Our target is an alpha-amylase from Saccharothrix, possibly just one domain of it. The site is a patch of strands and adjoining loops, where exposed leucines lie among polar and charged side chains.

Here is the target sequence: MRRAHLALLIGVLALAACGGETPSSDADTPPPTTAQATVTGVVTDSAGLPVSDALVQPRSLDTPPHPVPELAVLSDQQGRYTWHLTPGRYEFTATKDNRTGPPVEAAAEAGRTDELDLRLP

We begin with this 121-residue nanobody: QVQLVESGGGLVQPGGSLRLSCAASGFDFDGHFMNWVRQPPGKGLEWVSDIIVQIGDTTYVDSVEGRFTIIRDNDKKMVYLQMTSLKTEDTAVYYCAKDGFRGSLDRLDHEGQGTQVTVSS

Structure prediction before any mutation:
Amino acid sequence: MRRAHLALLIGVLALAACGGETPSSDADTPPPTTAQATVTGVVTDSAGLPVSDALVQPRSLDTPPHPVPELAVLSDQQGRYTWHLTPGRYEFTATKDNRTGPPVEAAAEAGRTDELDLRLP
Amino acid sequence: QVQLVESGGGLVQPGGSLRLSCAASGFDFDGHFMNWVRQPPGKGLEWVSDIIVQIGDTTYVDSVEGRFTIIRDNDKKMVYLQMTSLKTEDTAVYYCAKDGFRGSLDRLDHEGQGTQVTVSS
């Protein structure tokens, strides 16, 4: 169990993701050197403004489905969220205040940080 | 490990009120969201409500919105379900459950024995 809200990013100076990345903060358990996928992005409302405290949940689209860590991953004050997942195909959904955004599909690729923006109506 | 203990059920007349309690232990309470689900007599489970423990954001199934309120107490690691305007169709065993996919029974495990709510004249 990772510290979901104490660990803002898994990105302890990640080596597998290539040397151009600059993690903004990392005080948690360093990620293993094995391949892991990172999906990050911004949750915005219908006016295009960032939405904080939105719950972002992936669902595996693979067969059999990959397990998803049991964490309440929330967007921050700039609307940004970060998920660390087993590589695979996922759909991501944002929810807040009984509102549910449309799911968005993404491939979570090993050793990469993929950008995926989400909408909340 | 994870333990969820439900209490507070009972027999009540239509229009009445009850408050259910869920005592949680064995995990980092703040990093998760908590659910109430129910099993009416002779039927399968139904998702009722959830709350993101850290921030207090809530969702409800349509049939209870406006009548039920999910509440958390992070210091005591408790989740409550305040039920008002009870109807005979609310009769069920109520369980609390950790995480899952918000608003559904997907990936949801309940571990307690539940607490019986009976709404009858």

Numbering runs sequentially along each chain, without an antibody scheme. The target's strands present D53, L55, Q57, P58, R59, L74 and T95, and its loops add V68, E70 to A72, and K96 to N98. We compare each mutant with the parent sequence, meaning the best design so far. All structures and binding effects here are model predictions, and experiments might show something different.

## Mutant 1: F101Y

We start in the binder's CDR3, where F101 rests against target Q57 and R59. Tyrosine adds just a hydroxyl, and predicted binding is far weaker. No reliable pose emerges, so we can only infer that the ring's tip has little room for a polar group.

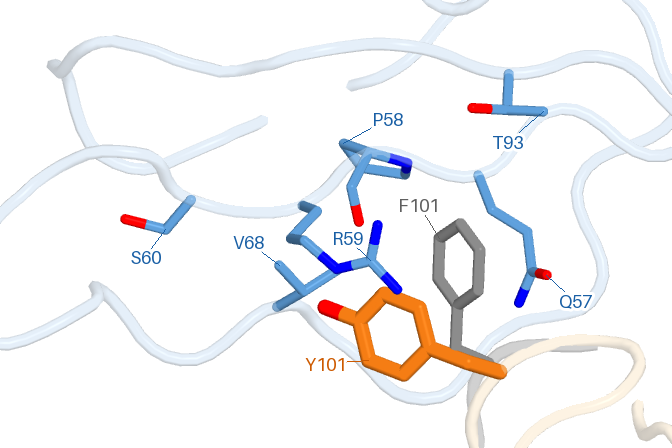
F101Y is laid onto the parent's pose, with the old side chain gray, the new one orange and target residues, including Q57 and R59, blue. These views use one predicted model apiece and draw its polar contacts as dashes; a bond that most other predictions lack is treated as absent in the text.

## Mutant 2: R107I

Binder R107 hydrogen-bonds to the backbone of target P58 and leans on V68. With isoleucine, predicted binding is reduced. The new side chain finds no lasting contact, probably because it is shorter and cannot donate that bond.

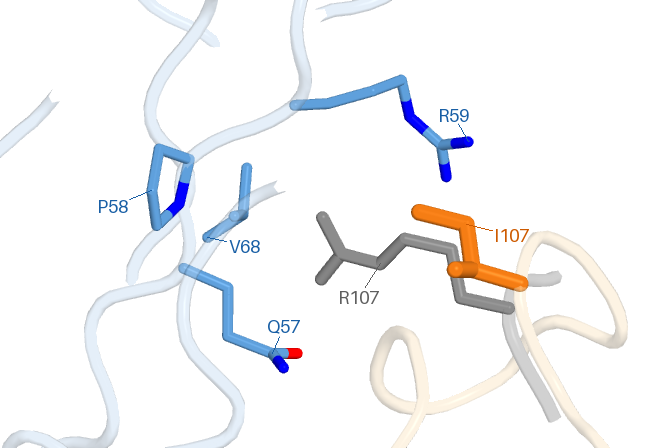
R107I is shown with target P58 and V68.

## Mutant 3: Q54R

Binder Q54 only grazes target L74. Arginine leaves predicted binding essentially unchanged. It has no steady partner, suggesting a tolerant position. Elsewhere, binder H32 gains a hydrogen bond to the backbone of target E70, while binder D57 loses contact with target K96. We keep the parent sequence.

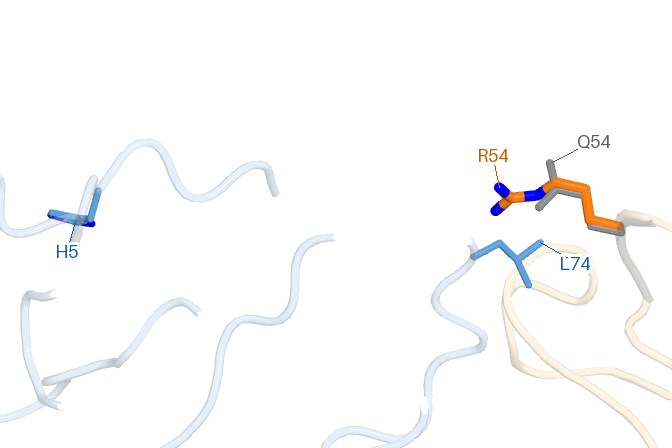
Q54R appears with target H5 and L74.

## Mutant 4: G31L+R102E

Binder G31 shares a backbone hydrogen bond with target A72. Binder R102 lies against target L55 and T95, hydrogen-bonding to T95 and, through its own backbone, to Q57. The pair of substitutions is predicted to destabilize the complex severely, leaving no dependable pose. Reversing the charge of so well connected an arginine is a plausible cause, but leucine may contribute.

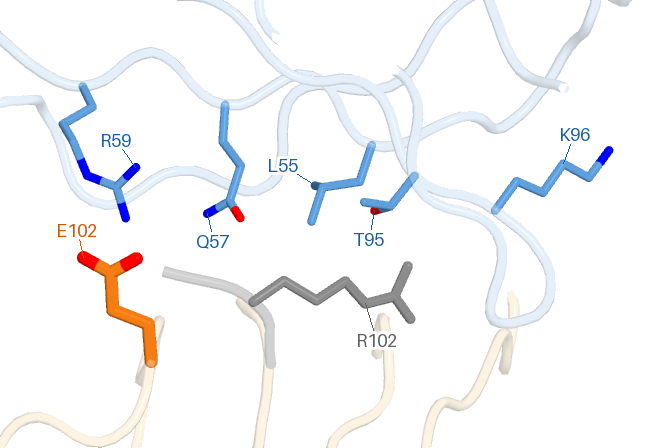
R102E is overlaid on the parent's pose near target L55, Q57 and T95.

## Mutant 5: R107F

Now an aromatic ring replaces the arginine that reaches target P58 and V68. Predicted binding is weaker. Phenylalanine settles against target R59 instead, and binder D57 leaves target K96. Both hydrophobic replacements give up the P58 hydrogen bond and the V68 contact, which likely explains their cost.

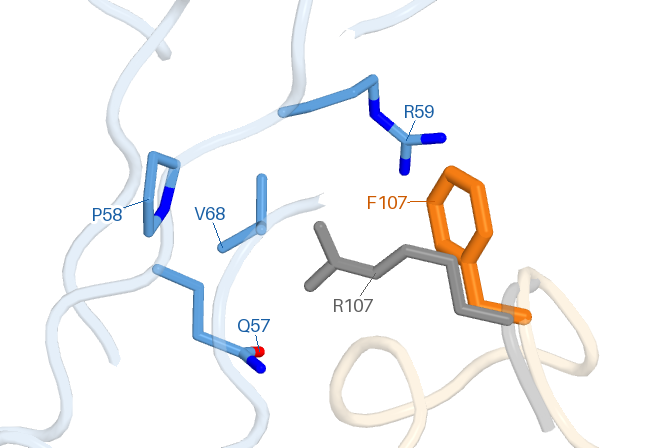
R107F is drawn with target P58, R59 and V68.

## Mutant 6: G31V+D57S

Along with G31, the partner of target A72, we change binder D57, which touches target K96 and bonds to the backbone of D97 despite their like charges. The result is reduced predicted binding.

V31 keeps the backbone bond, but S57 scarcely reaches target D97. Binder H32 gains its bond to target E70, and binder R102 stops packing against target T95. Perhaps the aspartate's contacts outweigh its repulsion, though we cannot separate the substitutions.

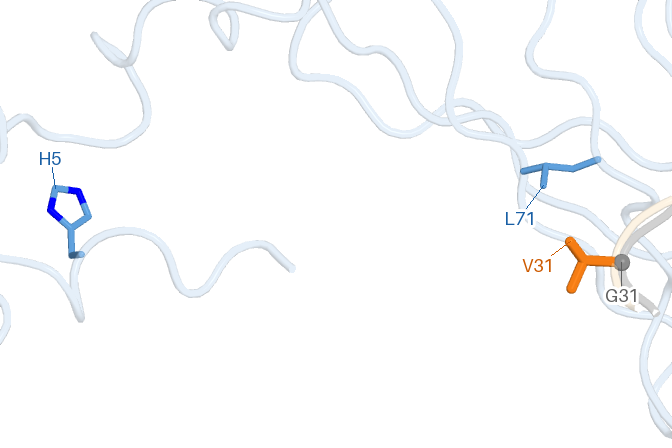
G31V is shown with target H5 and L71.

## Mutant 7: F101W+R102N

These binder neighbours together cover target L55, Q57, R59 and T95. When the first grows and the second shrinks, predicted binding is much weaker. There is no trustworthy pose to inspect, so crowding by tryptophan and loss of arginine's reach both remain possible causes.

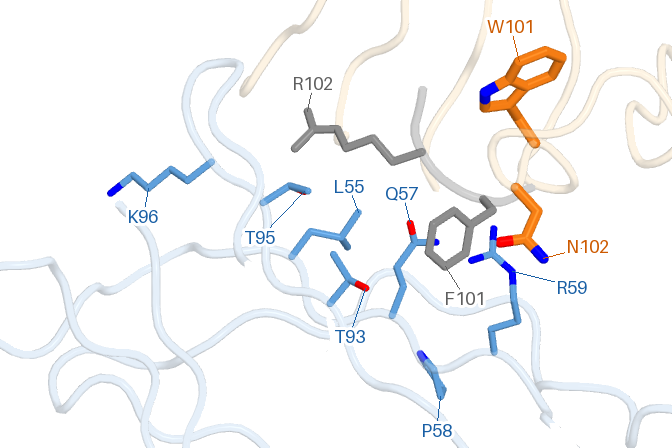
F101W+R102N is placed on the parent's pose by target L55, Q57, R59 and T95.

## Mutant 8: F101D

Here aspartate replaces the ring that lies on target Q57 and R59. This is predicted to destabilize the complex greatly, and no convincing pose is found. An acid might in principle pair with R59, but taken with tyrosine, the result suggests a need for a nonpolar ring.

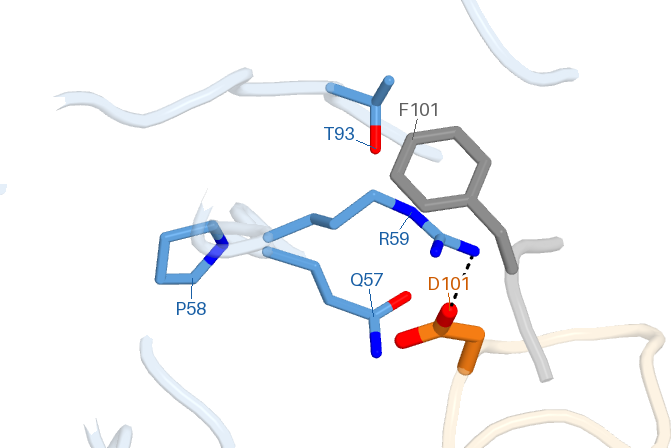
F101D appears with target Q57, P58, R59 and T93.

## Mutant 9: K98R+G100N

Binder K98 forms a salt bridge with target E70, and the backbone of binder G100 bonds to target Q57. Changing both sharply reduces predicted binding and leaves the pose uncertain. Arginine preserves the charge, so added bulk or the loss of glycine's backbone freedom may be responsible.

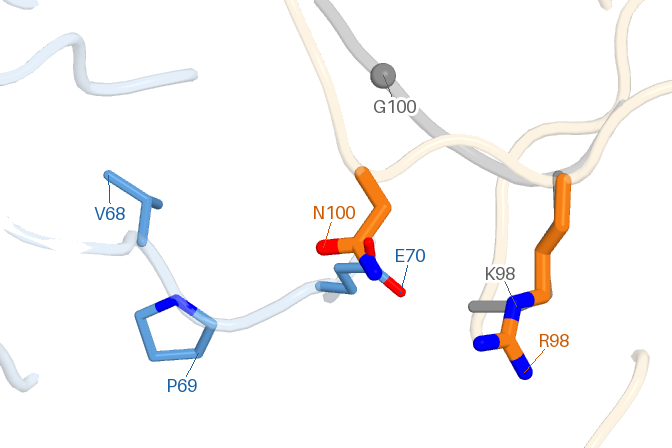
K98R+G100N is laid onto the parent's pose beside target V68, P69 and E70.

## Mutant 10: D99H

Binder D99 sits against target E70, acid beside acid. With histidine, predicted binding is far weaker. H99 touches target E70 and L71, and binder H32 bonds to E70's backbone. However, binder F33, D57 and Y60 lose their contacts with target L55, K96 and N98, respectively. The ring may relieve a local repulsion at the price of shifting the wider interface.

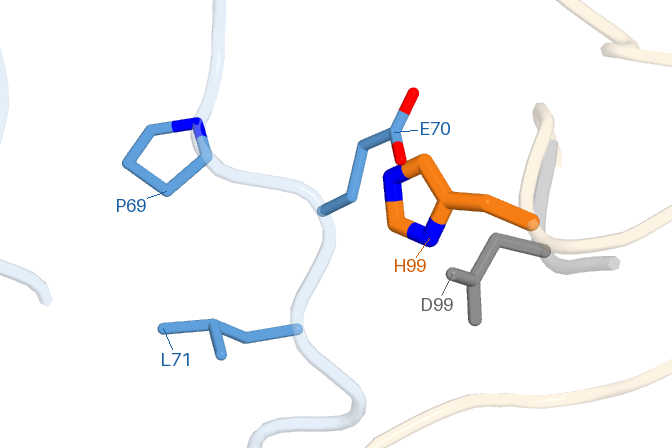
D99H is drawn with target P69, E70 and L71.

## Mutant 11: D106E

Binder D106 makes a salt bridge with target R59. Lengthening it by one methylene is predicted to stabilize the complex. Glutamate keeps the bridge and also packs against R59, so the extra reach seems to give a closer fit. D106E enters the parent sequence.

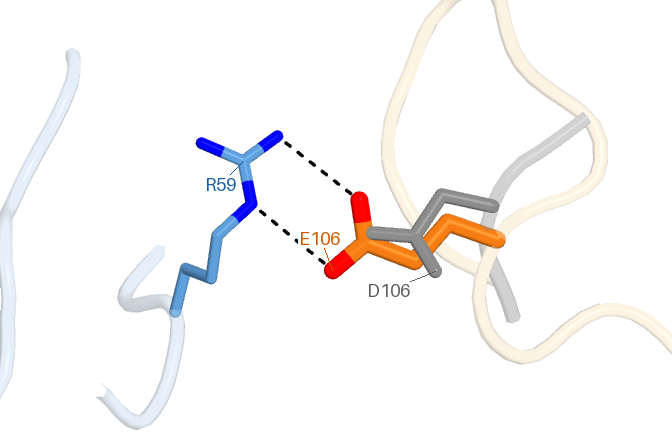
D106E is shown with target R59.

## Mutant 12: G31V+D57S

This pair returns on the new parent sequence, where binder G31 and D57 bond to the backbones of target A72 and D97, respectively. Once again, predicted binding is reduced. The A72 bond survives while serine hardly meets D97, consistent with a useful hydrogen bond being lost, although valine could share the blame.

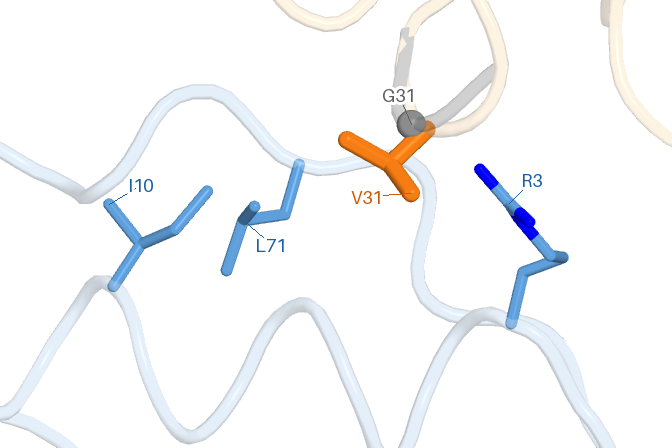
G31V appears with target R3, I10 and L71, with the old binder laid onto the new pose.

## Mutant 13: G31K+Q54R

Two positive charges replace the glycine bonded to target A72 and the glutamine skimming target L74. Predicted binding is stronger, and both substitutions are carried forward.

K31 retains the backbone bond and R54 has no stable contact, so the contacts do not explain the gain. Q54R alone was neutral on the earlier parent sequence, which hints at the lysine or the combination.

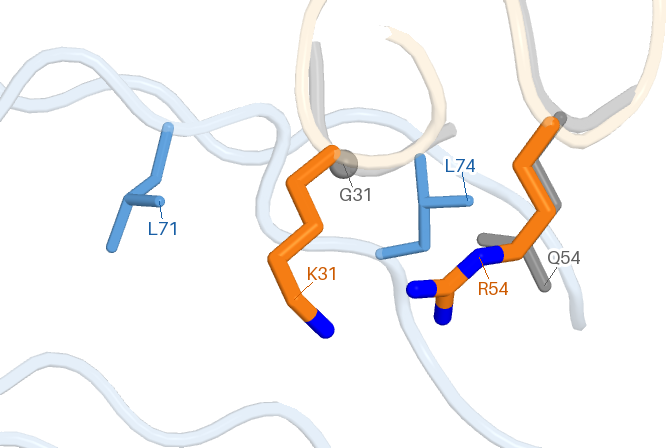
G31K+Q54R is drawn with target L71 and L74.

## Mutant 14: K31I

Next, isoleucine replaces that lysine, whose backbone bonds to target A72. The substitution is predicted to destabilize the complex. I31 keeps the bond and adds contact with target L71, but binder R102 loses its packing against target T95. The new hydrophobic contact apparently cannot make up for that loss or for the missing charge, so lysine stays.

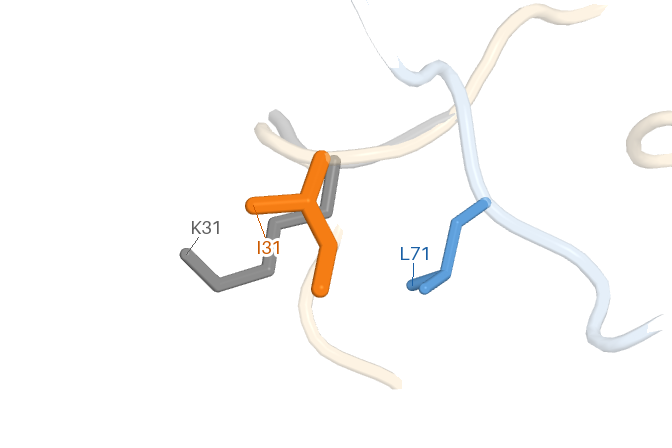
K31I is shown with target L71.

## Mutant 15: T58Q+R102E

Binder T58 just brushes target N98, whereas binder R102 engages target L55, Q57 and T95. Predicted binding is greatly reduced, with no clear pose. All three mutants that replace R102 fare very poorly, which implicates the arginine, though each carries a second substitution.

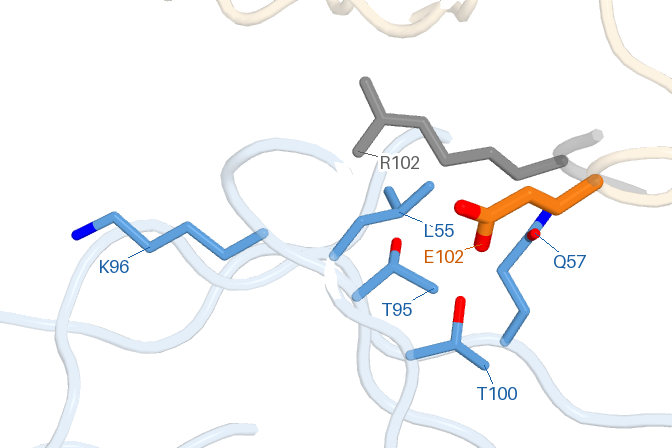
R102E is overlaid on the parent's pose with target L55, Q57 and T95.

## Mutant 16: I55T

Binder I55 contacts target D53 and L74. With the smaller, polar threonine, predicted binding is improved, and we keep it. T55 still touches D53, while binder R54 now lies against L74. Threonine may be a better neighbour for the acid, and may leave room for the arginine.

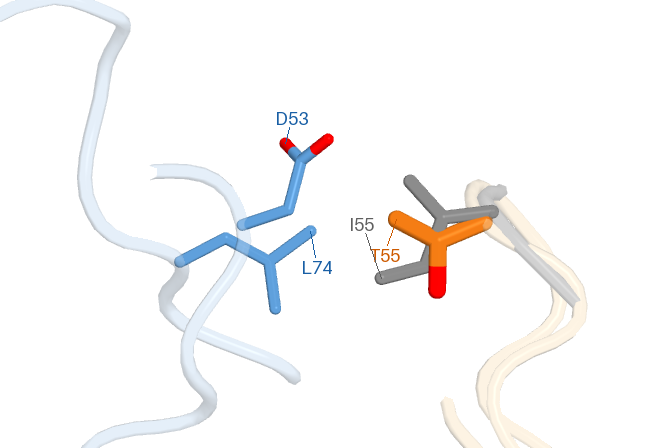
I55T appears with target D53 and L74, with the old binder laid onto the new pose.

## What the predictions favor

The best design is G31K+Q54R+I55T+D106E, with a confidently modelled interface and far stronger predicted binding than the starting nanobody.

Here is its sequence: QVQLVESGGGLVQPGGSLRLSCAASGFDFDKHFMNWVRQPPGKGLEWVSDIIVRTGDTTYVDSVEGRFTIIRDNDKKMVYLQMTSLKTEDTAVYYCAKDGFRGSLERLDHEGQGTQVTVSS

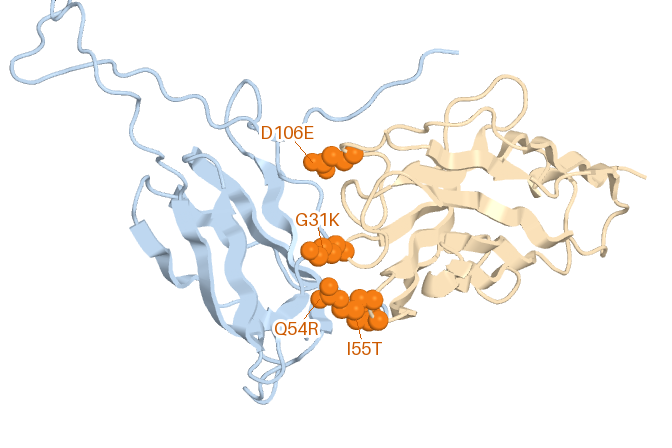
The whole final complex shows the target in pale blue, the binder in pale orange and the side chains of G31K+Q54R+I55T+D106E as orange spheres.

So what does this target want? The predictions favor a largely preserved CDR3. Binder F101 supplies a nonpolar ring against target Q57 and R59, and binder R102 a long, hydrogen-bonding side chain across target L55 and T95. Binder R107 reaches the backbone of target P58. Salt bridges join binder K98 to target E70 and binder E106 to target R59, where the longer acid is preferred.

Outside that loop, binder F33 and I52 provide hydrophobic cover for target L55, though neither is varied here. The predictions favor lysine at binder position 31 together with arginine at 54, a small polar residue at 55, and probably aspartate at 57.

They argue against polar replacements for binder F101, hydrophobic ones for R107, and, on the evidence of paired substitutions, replacing R102 or enlarging K98 and G100 together. They also caution against removing an acid merely because it faces another, as binder D99 does, since a local gain can come with losses elsewhere in the interface.